The target is a bacterial DUF1569 domain-containing protein: MSAALQLELESMLAQLSKLQSESTAKWGQMTAQRMVEHLADALYMSIGQGDFKLEVPEDRIERMQAWLETDKPMAKDIQVSFATPSTPLRNEEIETAIDEFTEAFLAFLEHYENQPDQTALHPFYGNLNYAQWQKLHTKHFAHHFEQFGLI

The starting design was a 91-residue minibinder: MEEEEEEEEEEEILEKIFKRLQRLLPRNWKKFKEFRFWFMREEEEEDDDDDDDDRDEEEEERELLRRTLRKMKILLKVLEKMREKLEELQQ

The site was a largely helical surface on which the target's Leu9, Leu13, Ala14, Ile98, Leu106, Ala107 and Leu109 offered nonpolar contact among acidic residues, including Glu8, Glu10, Glu95, Asp99, Glu103 and Glu110. In the starting design, the binder's first helix lay against target Leu13, Ala14, Ile98 and Thr102 and formed salt bridges with Glu95 and Asp99. Its second helix ran along the target from Leu106 to Asn114 and also reached Glu10.

All structures and binding outcomes described here were computed, not measured. Each mutant was made from, and compared with, the best design up to that point, called the parent sequence.

## Mutant 1: Leu21→Val

Leu21, in the binder's first helix, rested against target Leu13. Its replacement with valine was predicted to diminish binding greatly, and the starting design remained the parent sequence. The mutant could not be placed on the target with confidence, so its contacts are unknown. Valine is also hydrophobic, but it is shorter and branches next to the backbone, so it may have fallen short of the target or suited the helix less well.

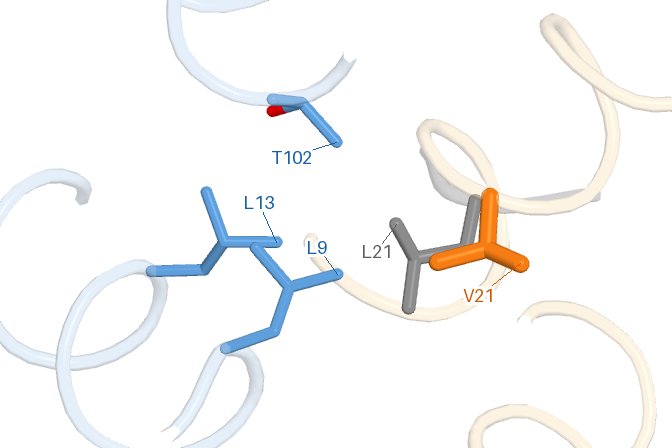
Binder Leu21→Val, with the old side chain in gray, the new one in orange, and target Leu9, Leu13 and Thr102 in blue. Only one of the repeated predictions is pictured each time, with dashes for its possible hydrogen bonds; the text goes by what most predictions agree on, which may be fewer bonds.

## Mutant 2: Arg67→Ala

Arg67, in the binder's second helix, only grazed target Glu110. The alanine mutant ranked higher and became the parent sequence. Ala67 made similarly marginal contact with Glu110, so the contacts do not explain the gain. Possibly a small, helix-favoring residue served better than a long, flexible one that had formed no salt bridge with the target.

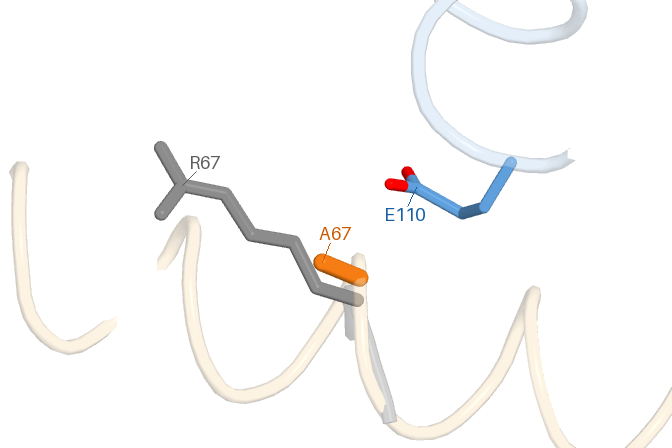
Binder Arg67→Ala beside target Glu110.

## Mutant 3: Arg20→Thr/Leu21→Met/Leu75→Val

Binder Arg20 lay across target Leu13 and Ile98, hydrogen-bonded to the backbone of Glu95, and formed salt bridges with Glu95 and Asp99. Its neighbor Leu21 touched target Leu9 and Leu13 in this parent sequence, while Leu75, on the second helix, met target Leu106. The triple mutant was far inferior by the score and was dropped. No reliable bound arrangement emerged. Losing the arginine's interactions is a plausible cause, although this mutant cannot separate the effects of its replacements.

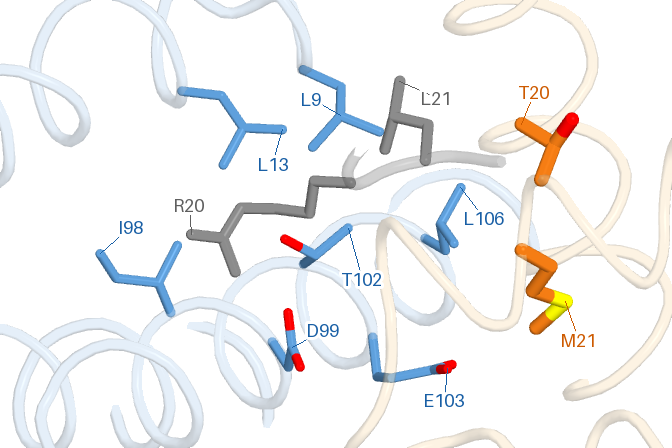
Binder Arg20→Thr/Leu21→Met, overlaid on the parent sequence's pose, with target Leu9, Leu13, Ile98, Asp99, Thr102, Glu103 and Leu106.

## Mutant 4: Glu63→Arg

This replacement reversed the charge of Glu63, a residue of the binder's second helix that just brushed target Asn114. The mutant ranked far lower, leaving the parent sequence in place. Its position on the target was uncertain, and the faint original contact does not account for so large a drop. Adding positive charge near an acidic target was not, in itself, a route to better predicted binding.

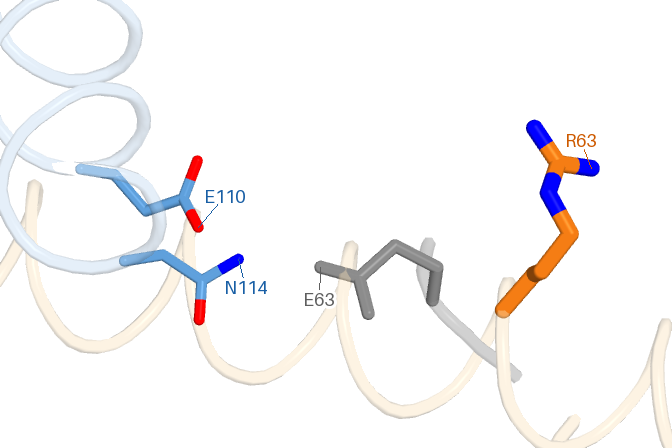
Binder Glu63→Arg, superimposed on the parent sequence's pose, near target Glu110 and Asn114.

## Mutant 5: Arg20→Val

Here binder Arg20 was changed alone, having linked the target's nonpolar Leu13 and Ile98 with its acidic Glu95 and Asp99. With valine, the design was predicted to bind much more weakly and was set aside. The prediction gave no dependable complex. Valine offers some nonpolar surface, but it has neither the reach nor the charged, hydrogen-bonding tip of arginine, which probably explains the loss.

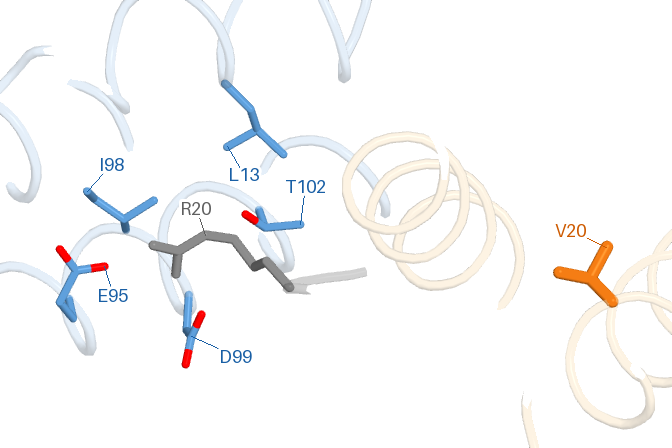
Binder Arg20→Val, laid over the parent sequence's pose, among target Leu13, Glu95, Ile98, Asp99 and Thr102.

## Mutant 6: Asn28→Leu/Asp54→Glu/Glu63→Arg

Asn28, in the binder's first helix, had glancing contact with target Glu103. In the second helix, Asp54 had no consistent contact with the target, and Glu63 skimmed target Asn114. Together, the replacements were predicted to boost binding, and all three entered the parent sequence.

Leu28 lightly touched target Leu106, while neither Glu54 nor Arg63 engaged the target steadily. Binder Leu24 also shifted its contact from target Thr102 to Glu103. Leucine favors helices more than asparagine does and may have steadied the first helix, but no single replacement can be credited. Glu63→Arg had ranked far lower alone, so its effect apparently depended on the accompanying changes in a way the contacts do not reveal.

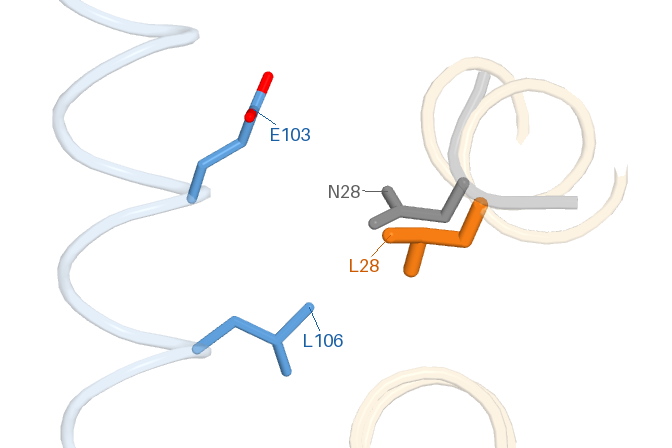
Binder Asn28→Leu with target Glu103 and Leu106.

## Mutant 7: Ile17→Val

Ile17, in the binder's first helix, sat against target Leu13 and Ala14. Trimming it by one carbon gave a design that was superior by the score, and this became the parent sequence. Val17 kept those contacts and added target Glu10. Elsewhere, binder Lys16 gained a hydrogen bond to the backbone of target Ser17, and binder Val78 came against target Glu10. The smaller side chain may have allowed both helices to settle more closely onto the site.

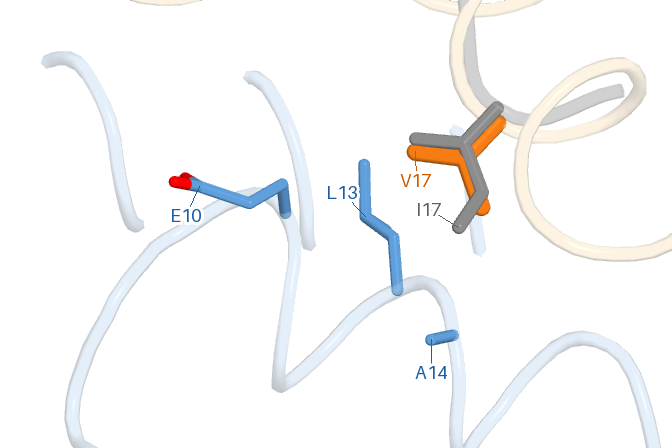
Binder Ile17→Val next to target Glu10, Leu13 and Ala14.

## Mutant 8: Arg20→Thr

In the updated parent sequence, binder Arg20 still covered target Leu13 and Ile98 and paired with Glu95 and Asp99. Threonine, now tried on its own, ranked far lower and was not kept. No trustworthy placement of the binder was found. A short, neutral side chain can offer a hydroxyl group but no salt bridge, so polarity alone seemed insufficient at this position.

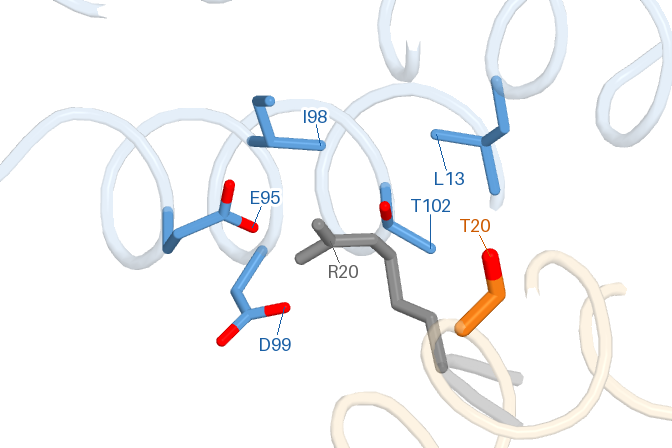
Binder Arg20→Thr, overlaid on the parent sequence's pose, with target Leu13, Glu95, Ile98, Asp99 and Thr102.

## Mutant 9: Glu4→Ala

Glu4 lay in the acidic stretch at the start of the binder's first helix, with no lasting target contact. Predicted binding was essentially unchanged by alanine, and the parent sequence kept its glutamate. Ala4 did not engage the target either, consistent with a position outside the interface.

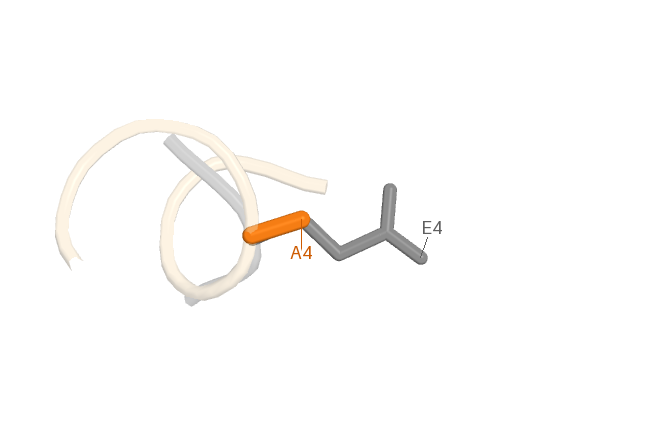
Binder Glu4→Ala, with no target residue near enough to be drawn.

## Mutant 10: Arg20→Ala

This replacement cut binder Arg20 back to a methyl group, removing the parts that met target Leu13, Ile98, Glu95 and Asp99. It was predicted to diminish binding sharply, so arginine stayed. Again, the modelled complex was too uncertain to interpret. Because alanine suits helices well, the poor helix preference of valine and threonine is unlikely to be the whole explanation for their results. The shared cause was more probably the loss of arginine's reach and charge.

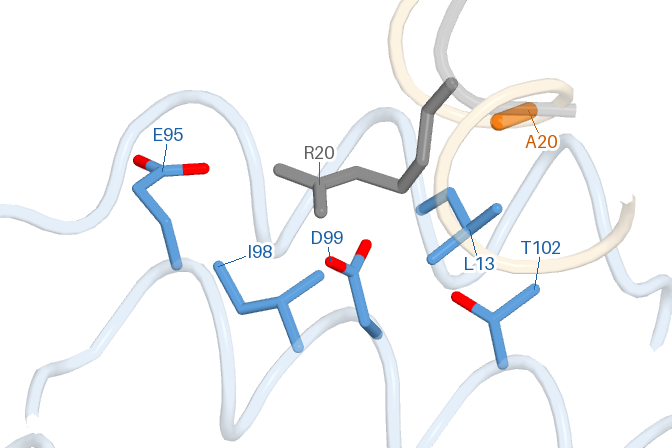
Binder Arg20→Ala, placed on the parent sequence's pose, amid target Leu13, Glu95, Ile98, Asp99 and Thr102.

## Mutant 11: Lys71→Met

Lys71, in the binder's second helix, stretched along target Leu106, Ala107 and Glu110. Methionine, similar in length but uncharged, was far inferior by the score and was rejected. Met71 retained only the Leu106 contact. The first helix was affected too: binder Lys16 lost its hydrogen bond to target Ser17, binder Val17 left target Glu10, and binder Leu21 left target Leu9. Although the lysine had formed no salt bridge with the target, its charge near this acidic surface may have helped orient the whole binder.

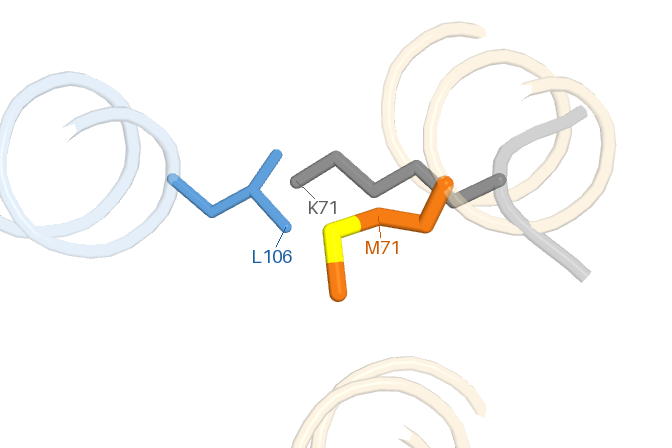
Binder Lys71→Met beside target Leu106, with the earlier binder laid onto the mutant's pose.

## Mutant 12: Ile13→Val

Ile13, a turn before position 17 in the binder's first helix, contacted target Ala14. The valine mutant ranked about level with the parent sequence and was not carried forward. Val13 still reached Ala14, suggesting that isoleucine's extra carbon neither helped nor hindered much here.

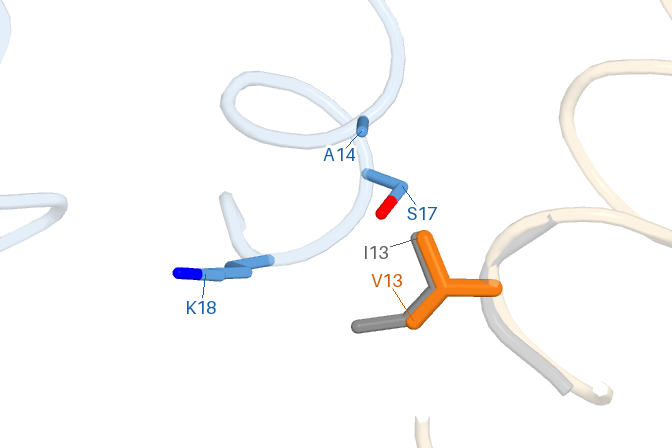
Binder Ile13→Val near target Ala14, Ser17 and Lys18.

## Mutant 13: Leu65→Val

Leu65 belonged to the binder's second helix and made no persistent contact with the target. Valine made little difference to the ranking, and the parent sequence stood. Val65 likewise stayed out of the interface, which probably explains why the same replacement mattered so much less here than at position 21.

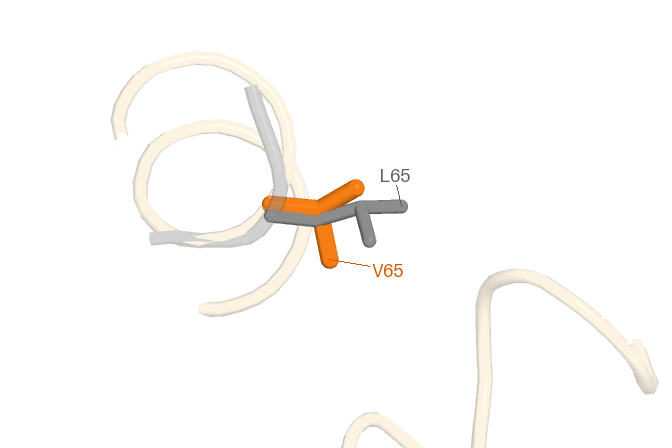
Binder Leu65→Val, with no target residue close enough to appear.

## Mutant 14: Leu24→Val

Leu24, in the binder's first helix, leaned on target Glu103. The mutant was predicted to bind about as tightly as the parent sequence, which was retained. Val24 touched target Thr102 instead, and binder Lys71 lost its contact with target Leu106. This part of the interface appeared to accommodate either aliphatic side chain through small rearrangements.

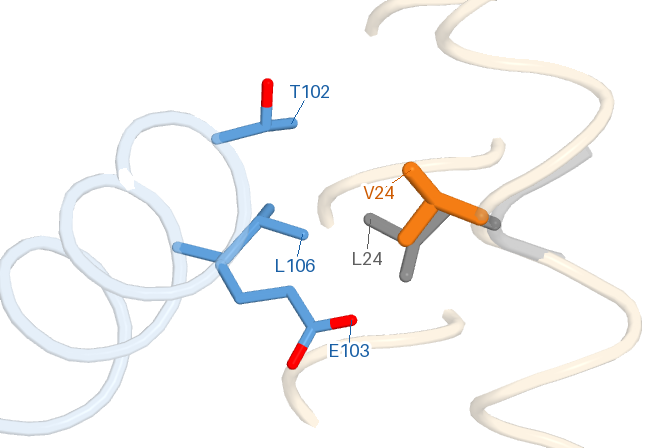
Binder Leu24→Val with target Thr102, Glu103 and Leu106.

## Mutant 15: Leu21→Tyr/Arg70→Asn/Lys81→His

Binder Leu21 nestled against target Leu9 and Leu13. On the second helix, Arg70 formed a salt bridge with target Glu110 and a hydrogen bond with Asn114, while Lys81 paired with target Glu8 and Glu10. The combination ranked far lower and was discarded. It yielded no convincing bound structure. Tyrosine may have crowded the target's leucines, and asparagine and a mostly neutral histidine would be poor partners for its glutamates, but the blame cannot be assigned to any one replacement.

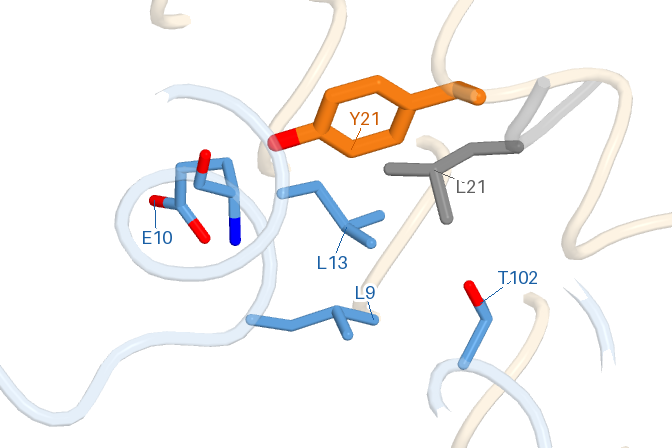
Binder Leu21→Tyr, superimposed on the parent sequence's pose, with target Leu9, Glu10, Leu13 and Thr102.

## The resulting design

The best design overall was mutant 7: MEEEEEEEEEEEILEKVFKRLQRLLPRLWKKFKEFRFWFMREEEEEDDDDDDDERDEEEEERRLLRATLRKMKILLKVLEKMREKLEELQQ

It carried Ile17→Val/Asn28→Leu/Asp54→Glu/Glu63→Arg/Arg67→Ala, ranked far higher than the starting design, and had a confidently predicted interface.

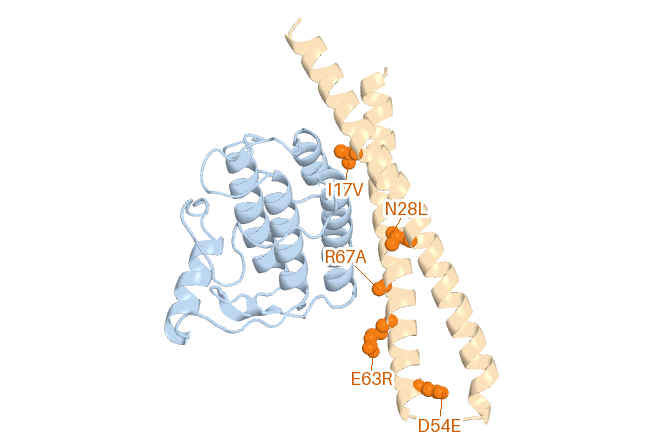
The whole final complex, with the target in pale blue, the binder in pale orange, and side chains that differ from the start as orange spheres.

## What this target wants from a binder

The predictions favor aliphatic side chains over the target's nonpolar patches, flanked by long, positively charged residues that reach its acids. The clearest case was binder Arg20, which combined contact with target Leu13 and Ile98 with salt bridges to Glu95 and Asp99. The predictions also favor leucine at binder position 21, against target Leu9 and Leu13, and lysine at 71, beside target Ala107 and Glu110. Smaller residues were preferred at binder positions 17 and 67, valine and alanine respectively, while positions 13 and 24 tolerated valine.

In the final model, binder Arg23, Arg27 and Arg70 paired with target Asp99, Glu103 and Glu110, respectively, and binder Lys81 with target Glu8 and Glu10. Binder Ile74 covered target Leu106 and Leu109, and binder Val78 and Met82 lay against target Glu10. None of these was varied alone, so the case for keeping them rests mainly on the modelled structure.

The predictions argue against short, neutral residues at binder position 20, valine at 21 and methionine at 71. They also caution against adding positive charge simply because the target is acidic: removing Arg67 improved the ranking, and Arg63 was accepted only alongside other replacements.